# Reading a nanobody interface through its side chains

Our target was a bacterial protein containing an Immunity protein 35 domain: MNKDELRDRLIKEKISRSLYSLDGGLPDEKLCLDRENGYWFIYYSERGIKTGMINFPTENEACQYIYDQINEIIIDKTNNSRKRS

Our binder was a nanobody, starting from this sequence: EVQLVESGGGLVQPGGSLRLSCAASGFTFNSSVIIGWVRRAPGKGEELVARIILYGGITSYADSVKGRFTISADISKNTAYLQMNSLRVEDTAVYYCARLNMAFTKDRISAAYWGQGTLVTVSS

The predicted pose of the binder on its target:
Amino acid sequence: MNKDELRDRLIKEKISRSLYSLDGGLPDEKLCLDRENGYWFIYYSERGIKTGMINFPTENEACQYIYDQINEIIIDKTNNSRKRS
Amino acid sequence: EVQLVESGGGLVQPGGSLRLSCAASGFTFNSSVIIGWVRRAPGKGEELVARIILYGGITSYADSVKGRFTISADISKNTAYLQMNSLRVEDTAVYYCARLNMAFTKDRISAAYWGQGTLVTVSS
């Protein structure tokens, strides 16, 4: 899956654009995909800080990884049932 | 149904060791999986103790446990582990296995699935 296919899939599945950026940057509270010097990066952006950065040698690996992580975030928001005492 | 089942907790003396296991069912360990161990001690709130990103086997630890605890995963057994050495009284807590995602900060743990926890008591 390339980036254009990822974008189309996220739109078709009606996944909120508040959860991700496919064009990098420092958006607030978004999982980001970016490309720099032939490498692909995924990181979480919050309050101007990048965290959890992972790099990938190929577009296909990065796009599949961020898609899977976006879905994990959605599951967490839906299944917020773990009781903490 | 997704389940994470912790085991290996118990009573141990200071300086002792325990190995916790987290058996997953309802999903398969693959490169997209991130597993964490979270502990909750009385009066302390939640602490992310250890994390393993299966893509590349990347581990990280809380400062309070660095050098004493080791997280690992066995993909063929669909199981994660926490080796706890040189245990101290302050390590006493309920330990939870969790499937994490990347949308967390040091102040907020974000997890899709949580286990029920296993009690570790470190006492003379």
């Amino acid at each position: 899956m390339n980036k254009d296919e990822l974008r189309d899939r996220l739109i078709k599945e009606k996944i909120s654009r508040s959860l991700y950026s496919l064009d990098g940057g420092l958006p607030d509270e978004k999982l980001c995909l970016d490309r720099e010097n032939g490498y692909w990066f995924i990181y979480y952006s919050e309050r101007g800080i990048k965290t959890g950065m992972i790099n990938f040698p190929t577009e296909n690996e990065a796009c599949q990884y961020i898609y899977d992580q976006i879905n994990e975030i959605i599951i967490d928001k839906t299944n917020n049932s773990r009781k903490r005492s | 149904e997704v389940q994470l089942v912790e085991s290996g907790g118990g009573l141990v003396q200071p300086g002792g060791s325990l190995r916790l296991s987290c058996a997953a069912s309802g999903f398969t360990f693959n490169s997209s999986v991130i597993i964490g161990w979270v502990r909750r001690a009385p009066g302390k709130g939640e602490e992310l103790v250890a994390r393993i990103i299966l893509y590349g086997g990347i581990t990280s630890y809380a400062d309070s446990v660095k050098g004493r605890f080791t997280i690992s995963a066995d993909i063929s057994k669909n199981t994660a582990y926490l080796q706890m050495n040189s245990l101290r009284v302050e390590d006493t807590a309920v330990y939870y296995c969790a499937r994490l995602n990347m949308a967390f900060t040091k102040d907020r743990i974000s997890a899709a699935y949580w286990g029920q926890g296993t009690l570790v008591t470190v006492s003379s």

Let us begin with the site. On one side, the target's strands presented Leu31, Ile42, Tyr44, Glu46 and Ile54. On the other, a helical surface ran from Tyr65 past Gln69 and Glu72 to Asp76. Numbering is sequential along each chain, with no antibody scheme.

All structures and binding effects here were a model's predictions, not measurements. Each variant was built on the best design so far, which I will call the reference, and only improvements were carried forward.

## 1. M102I and A103L

With M102I and A103L, the predicted association with the target deteriorated. In the binder's CDR3, Met102 had nestled among the target's Leu31, Ile42, Ile54, Tyr65 and Gln69. The shorter, branched isoleucine missed Ile42 and Tyr65, while Leu103 kept alanine's contacts with target Tyr44 and Ile73. Lost reach was a plausible cause, though either substitution could have contributed.

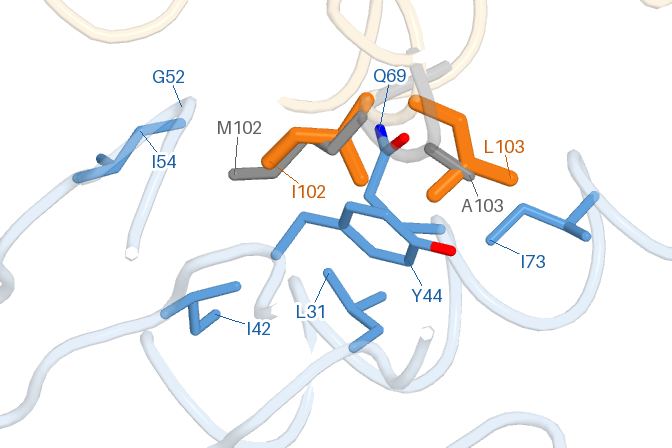
M102I and A103L, with old side chains gray, new ones orange, and target residues including Leu31, Ile42 and Tyr44 blue. These views use one predicted model apiece and draw its polar contacts as dashes; a bond that most other predictions lack is treated as absent in the text.

## 2. R99E

Following R99E, the modelled complex was far less stable. Arg99 in CDR3 had formed a salt bridge with the target's Glu72, and the variant could not be placed reliably. Reversing the charge presumably turned attraction into repulsion.

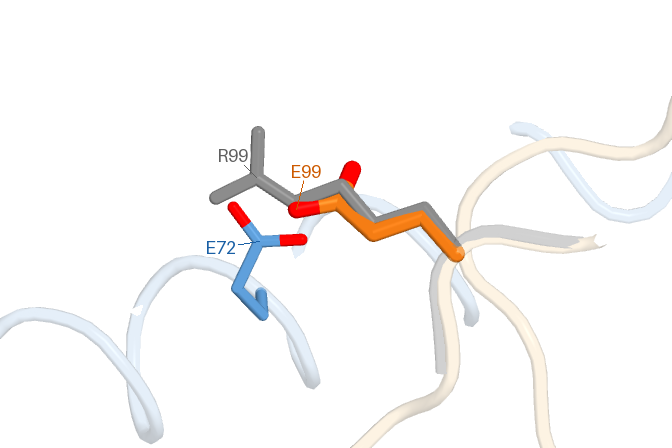
R99E laid onto the earlier design's pose, beside target Glu72.

## 3. S31R and N101I

The S31R and N101I variant had lower predicted affinity than the reference. Arg31 in CDR1, like the serine, only grazed the target. Ile101 in CDR3 kept asparagine's packing against target Glu72 and Ile73 and added Asp76, but hydrogen bonds from binder Met102 to Gln69 and binder Ser110 to Asp76 disappeared. Extra packing may not have repaid those losses.

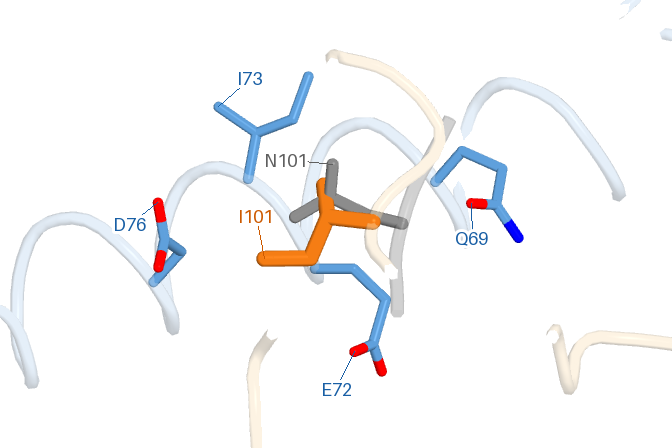
N101I with target Gln69, Glu72, Ile73 and Asp76.

## 4. A103S and A112V

The A103S and A112V variant was expected to bind about as well as the reference. Ser103 still lay against target Tyr44 and Ile73, and Val112, further along CDR3, added target Glu72 to alanine's contact with Ile75. The substitutions might have been neutral or might have cancelled out; neither was kept.

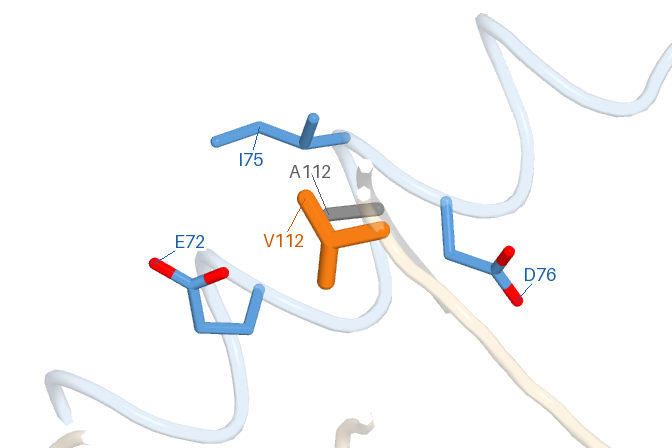
A112V with target Glu72, Ile75 and Asp76.

## 5. M102P

When M102P was made, the binder was predicted to bind far worse, and no dependable arrangement emerged. Besides packing its side chain, Met102 had made a backbone hydrogen bond to target Gln69. Proline is short, constrains the backbone and lacks an amide hydrogen, so it could have disrupted both roles.

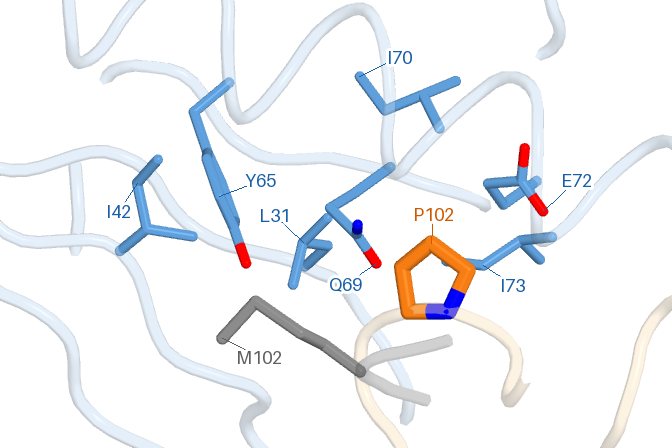
M102P laid onto the earlier design's pose, with target residues including Leu31, Ile42 and Gln69.

## 6. M102F and D107R

The computed interaction of the M102F and D107R variant lost a great deal of strength, leaving its position uncertain. A rigid ring replaced the flexible methionine between the target's strands and helix, while Asp107 in CDR3 had had no regular partner. Crowding was one possibility, but I cannot separate it from the charge reversal.

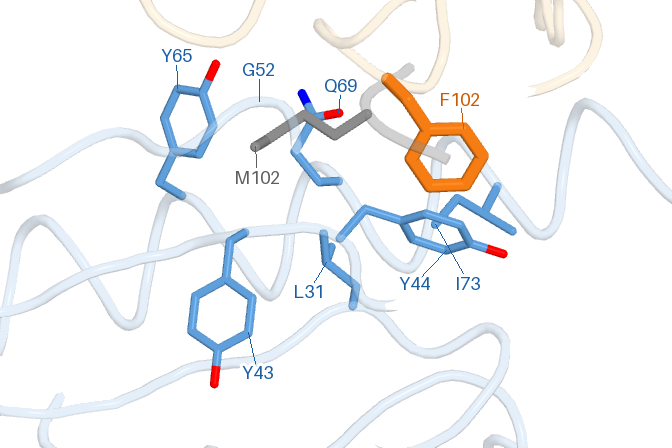
M102F laid onto the earlier design's pose, with target residues including Leu31, Tyr43 and Tyr65.

## 7. Y55L and R108V

With Y55L and R108V, the modelled association weakened. Tyr55 in CDR2 had rested on target Ile54, Phe56 and Tyr65, and leucine no longer reached Ile54. In CDR3, Val108 gave up arginine's salt bridge to target Glu46. Either the smaller packing surface or the missing charge could have mattered.

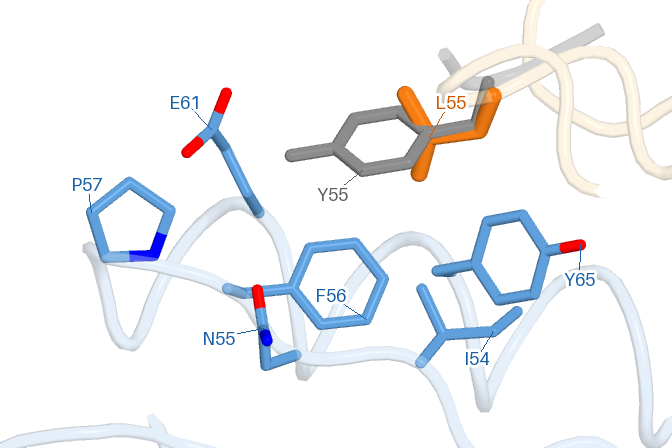
Y55L with target residues including Ile54, Phe56 and Tyr65.

## 8. S32V and N101M

Following S32V and N101M, the predicted complex was much less stable and had no trustworthy geometry. The backbone of Ser32 in CDR1 had bonded to target Gln69, and binder Asn101 had lain against Glu72 and Ile73. Larger, greasier side chains may have suited this partly polar stretch of the target poorly, but neither was tested alone.

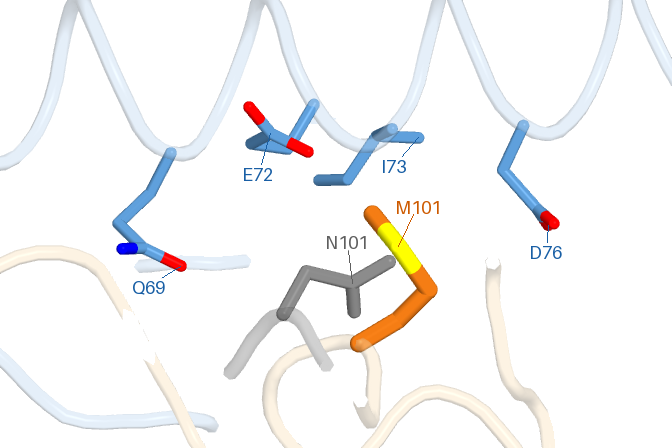
N101M with target Gln69, Glu72, Ile73 and Asp76.

## 9. A112G

Variant A112G had higher predicted affinity and became the reference. Alanine's packing on target Ile75 gave way to a backbone hydrogen bond with Asp76. Elsewhere, binder Met102 reached target Gly52, and binder Thr105 met target Glu46. Notice that only a methyl group was removed: glycine's freedom may have let CDR3 settle more comfortably.

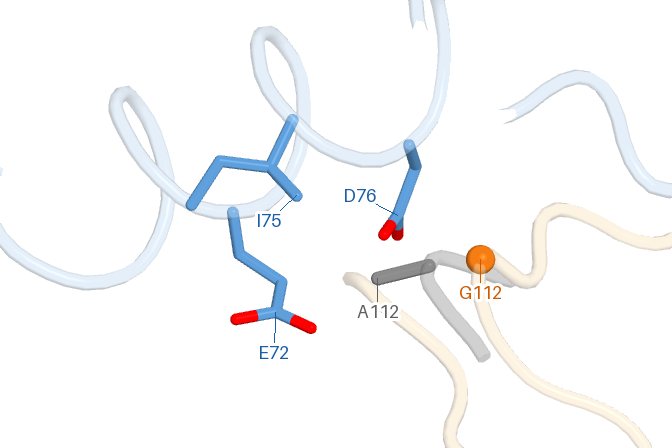
A112G with target Glu72, Ile75 and Asp76.

## 10. A103S

The A103S variant was expected to bind less avidly than the reference. Here we saw this substitution alone, now on the Gly112 background. Contacts with target Tyr44 and Ile73 remained, although binder Thr105 lost its packing on Glu46. A hydroxyl was probably less welcome than a plain methyl against that largely nonpolar patch.

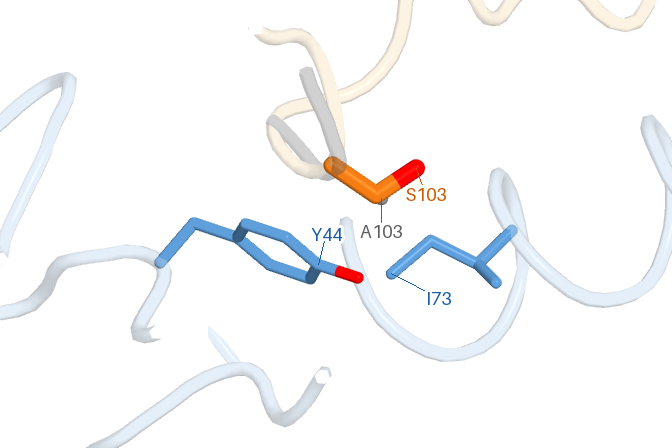
A103S with target Tyr44 and Ile73.

## 11. S31R and N101T

When S31R and N101T were made, the binder was predicted to bind about equally well. Arg31 formed a salt bridge with target Glu61, where serine had only brushed Tyr65, and Thr101 preserved the packing on target Glu72 and Ile73. Binder Asp107 also paired with target Arg47. The contacts did not explain the lack of gain, and the reference stood.

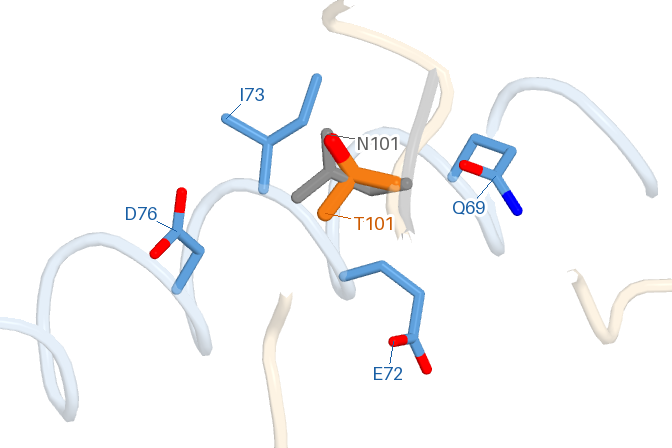
N101T with target Gln69, Glu72, Ile73 and Asp76.

## 12. I53V and Y55T

The modelled interaction of the I53V and Y55T variant lost strength. Both CDR2 side chains shrank. Val53 only skimmed target Ile54, where isoleucine had packed, and Thr55 retained target Phe56 but let go of Ile54 and Tyr65. This hydrophobic surface seemed to need more bulk to cover it.

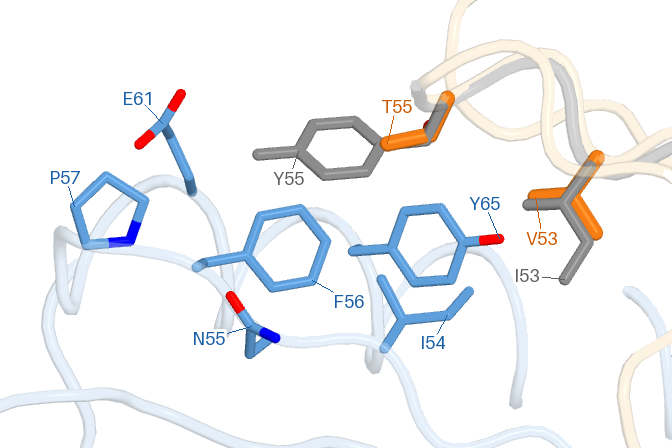
Y55T and I53V with target residues including Ile54, Phe56 and Tyr65.

## 13. M102F and Y113R

With M102F and Y113R, the computed association deteriorated. Phe102 kept methionine's partners and added target Tyr43, while Arg113 in CDR3 kept tyrosine's contact with target Ile75 and formed a salt bridge to Glu72. However, binder Tyr55 parted from target Tyr65, and binder Thr105 from Glu46. The local gains may have come at the expense of fit elsewhere.

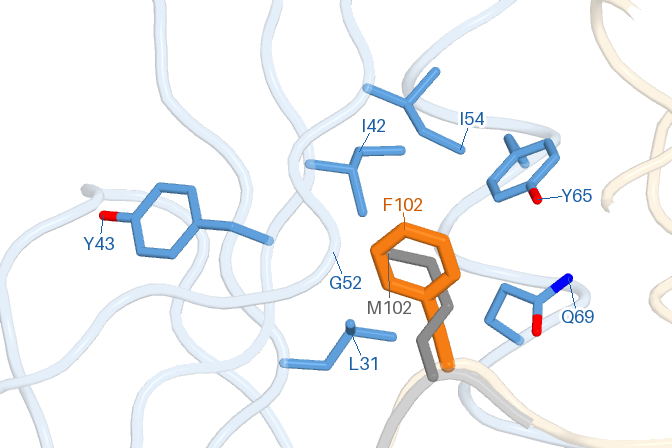
M102F with target residues including Leu31, Ile42 and Tyr43.

## 14. I34V and Y113P

Following I34V and Y113P, the modelled complex was less stable. Position 34 in CDR1 made only glancing contact before and after. Pro113 lost tyrosine's packing on target Ile75 and found no steady replacement. That loss, or stiffening beside the binder's Gly112, could explain the result, though Val34 might have contributed.

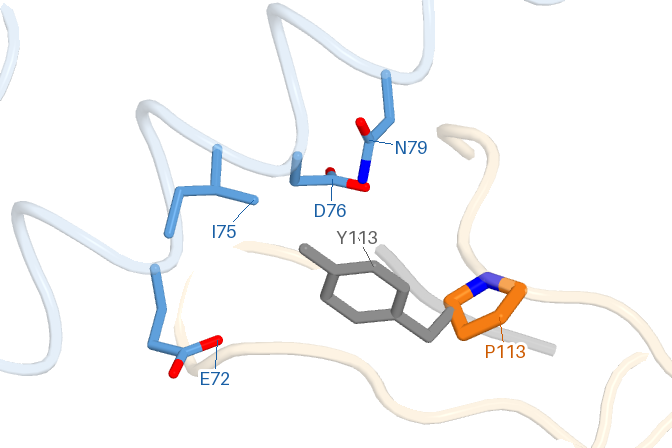
Y113P with target Glu72, Ile75, Asp76 and Asn79.

## 15. L100G and N101T

The L100G and N101T variant had higher predicted affinity, and both substitutions entered the reference. Leu100 had lacked a steady partner, Gly100 merely brushed target Asp76, and Thr101 stayed against Glu72 and Ile73. The gains lay elsewhere: binder Ile53, Ile58 and Met102 met target Gly52, Ile54 and Tyr43, respectively, although binder Thr105 and Tyr113 lost packing. Added flexibility perhaps helped, but L100G was never isolated.

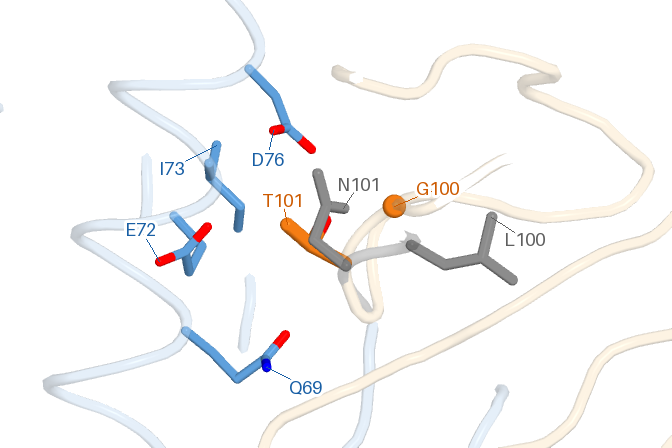
N101T and L100G with target Gln69, Glu72, Ile73 and Asp76.

## 16. A103G and G112H

The A103G and G112H variant was expected to bind far less avidly. Gly103 lost target Ile73 and scarcely reached Tyr44. Gly112 had by then only grazed target Asp76 and Asn79, whereas histidine packed on Ile75 and Asp76 and regained the backbone bond to Asp76. Those contacts apparently could not offset the missing methyl at 103, reduced freedom at 112, or both.

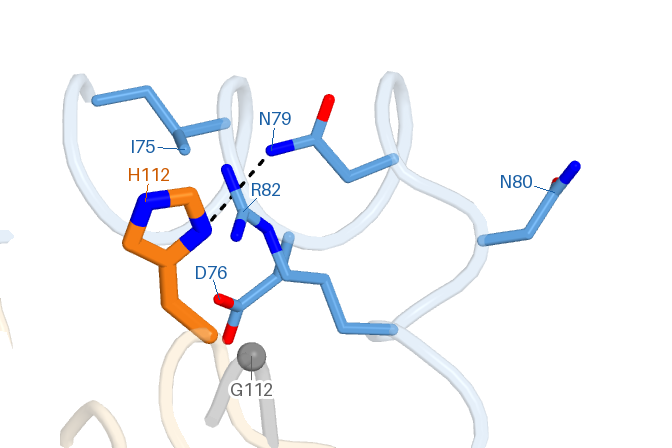
G112H with target residues including Ile75, Asp76 and Asn79.

## 17. M102F and A103L

When M102F and A103L were made, predicted binding became far worse. Both residues kept their predecessors' partners, yet binder Ile53 and Ile58 drew away from target Gly52 and Ile54, and binder Thr105 lost a hydrogen bond to Glu46. My reading is that extra bulk at the centre propped the surrounding surfaces apart.

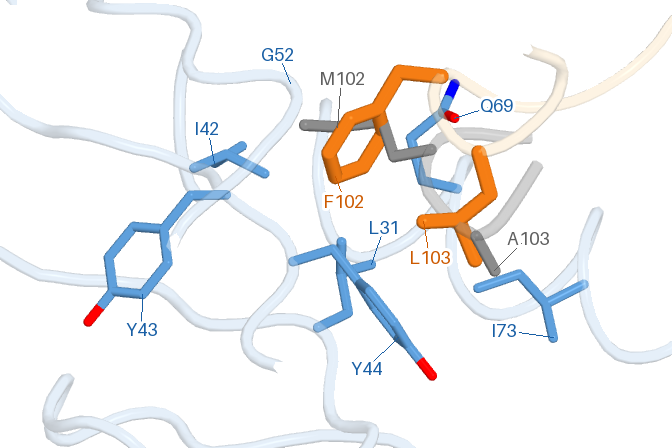
M102F and A103L with target residues including Leu31, Ile42, Tyr44 and Ile73.

## 18. I53H and T101L

The computed interaction of the I53H and T101L variant weakened greatly, and the binder shifted. His53 left target Gly52 and Ile54 for Gln64, Tyr65 and a hydrogen bond to Asp68. Leu101 lost target Glu72 and Ile73, hardly touching even Gln69, and binder Tyr55 came off Ile54 and Phe56. The new helix contacts seemed a poor exchange for the old packing.

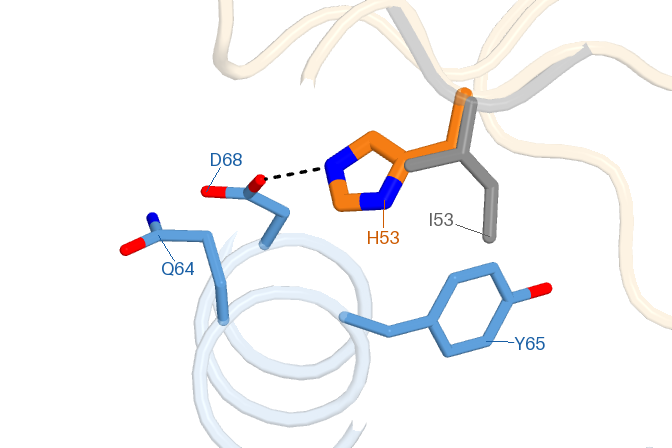
I53H with target Gln64, Tyr65 and Asp68, the old binder laid onto the new pose.

## 19. S32N and D107W

With S32N and D107W, the predicted association improved, and both were kept. Asn32 retained the backbone bond to target Gln69 and added a hydrogen bond to Asp68. Binder Asp107 had sat near the likewise negative Glu46; tryptophan removed that pairing and spread across target Glu46, Arg47 and Ile49. Relieved repulsion, broader packing and the new bond could each have helped.

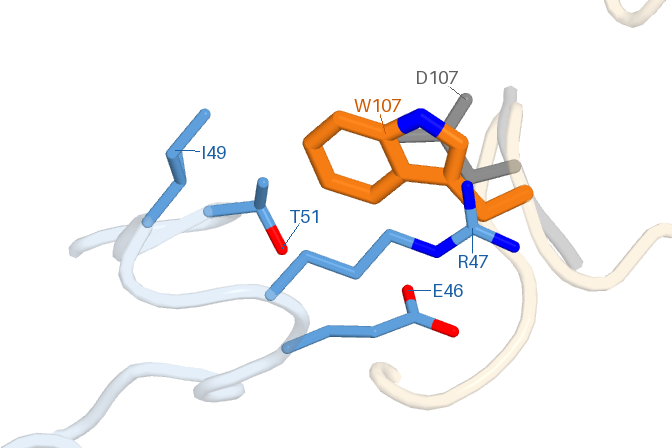
D107W with target Glu46, Arg47, Ile49 and Thr51.

## What the target favored

Variant 19 was the best overall, with far better predicted binding than the start. It carried S32N, L100G, N101T, D107W and A112G: EVQLVESGGGLVQPGGSLRLSCAASGFTFNSNVIIGWVRRAPGKGEELVARIILYGGITSYADSVKGRFTISADISKNTAYLQMNSLRVEDTAVYYCARGTMAFTKWRISAGYWGQGTLVTVSS

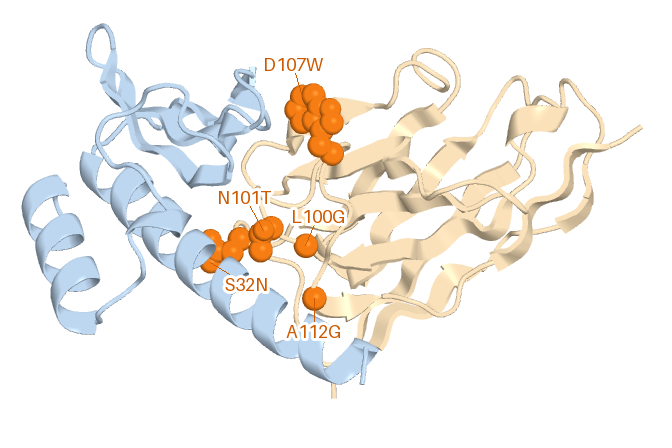
The whole final complex, with the target pale blue, the binder pale orange, and side chains that differ from the start as orange spheres.

So what should you take away? The predictions favored an interface centred on the binder's CDR3: a long, flexible Met102 between strands and helix, a small nonpolar Ala103 against target Tyr44 and Ile73, and a positive Arg99 opposite target Glu72. In CDR2, they favored the bulk of Ile53 and Tyr55 over the patch around target Ile54.

Around that core, they favored glycine at binder position 112 and a modest polar residue, asparagine or threonine, at 101. The binder's flexible Gly100, hydrogen-bonding Asn32 and broad aromatic Trp107 also belonged to improved variants, though only as members of pairs.

They disfavored a negative charge at 99, proline at 102 and, tested alone, serine at 103. Paired substitutions also argued against branched or aromatic residues at 102, resizing 103, large hydrophobic residues at 101 and trimming CDR2. Above all, the predictions warned against adding local contacts at the cost of the surrounding fit.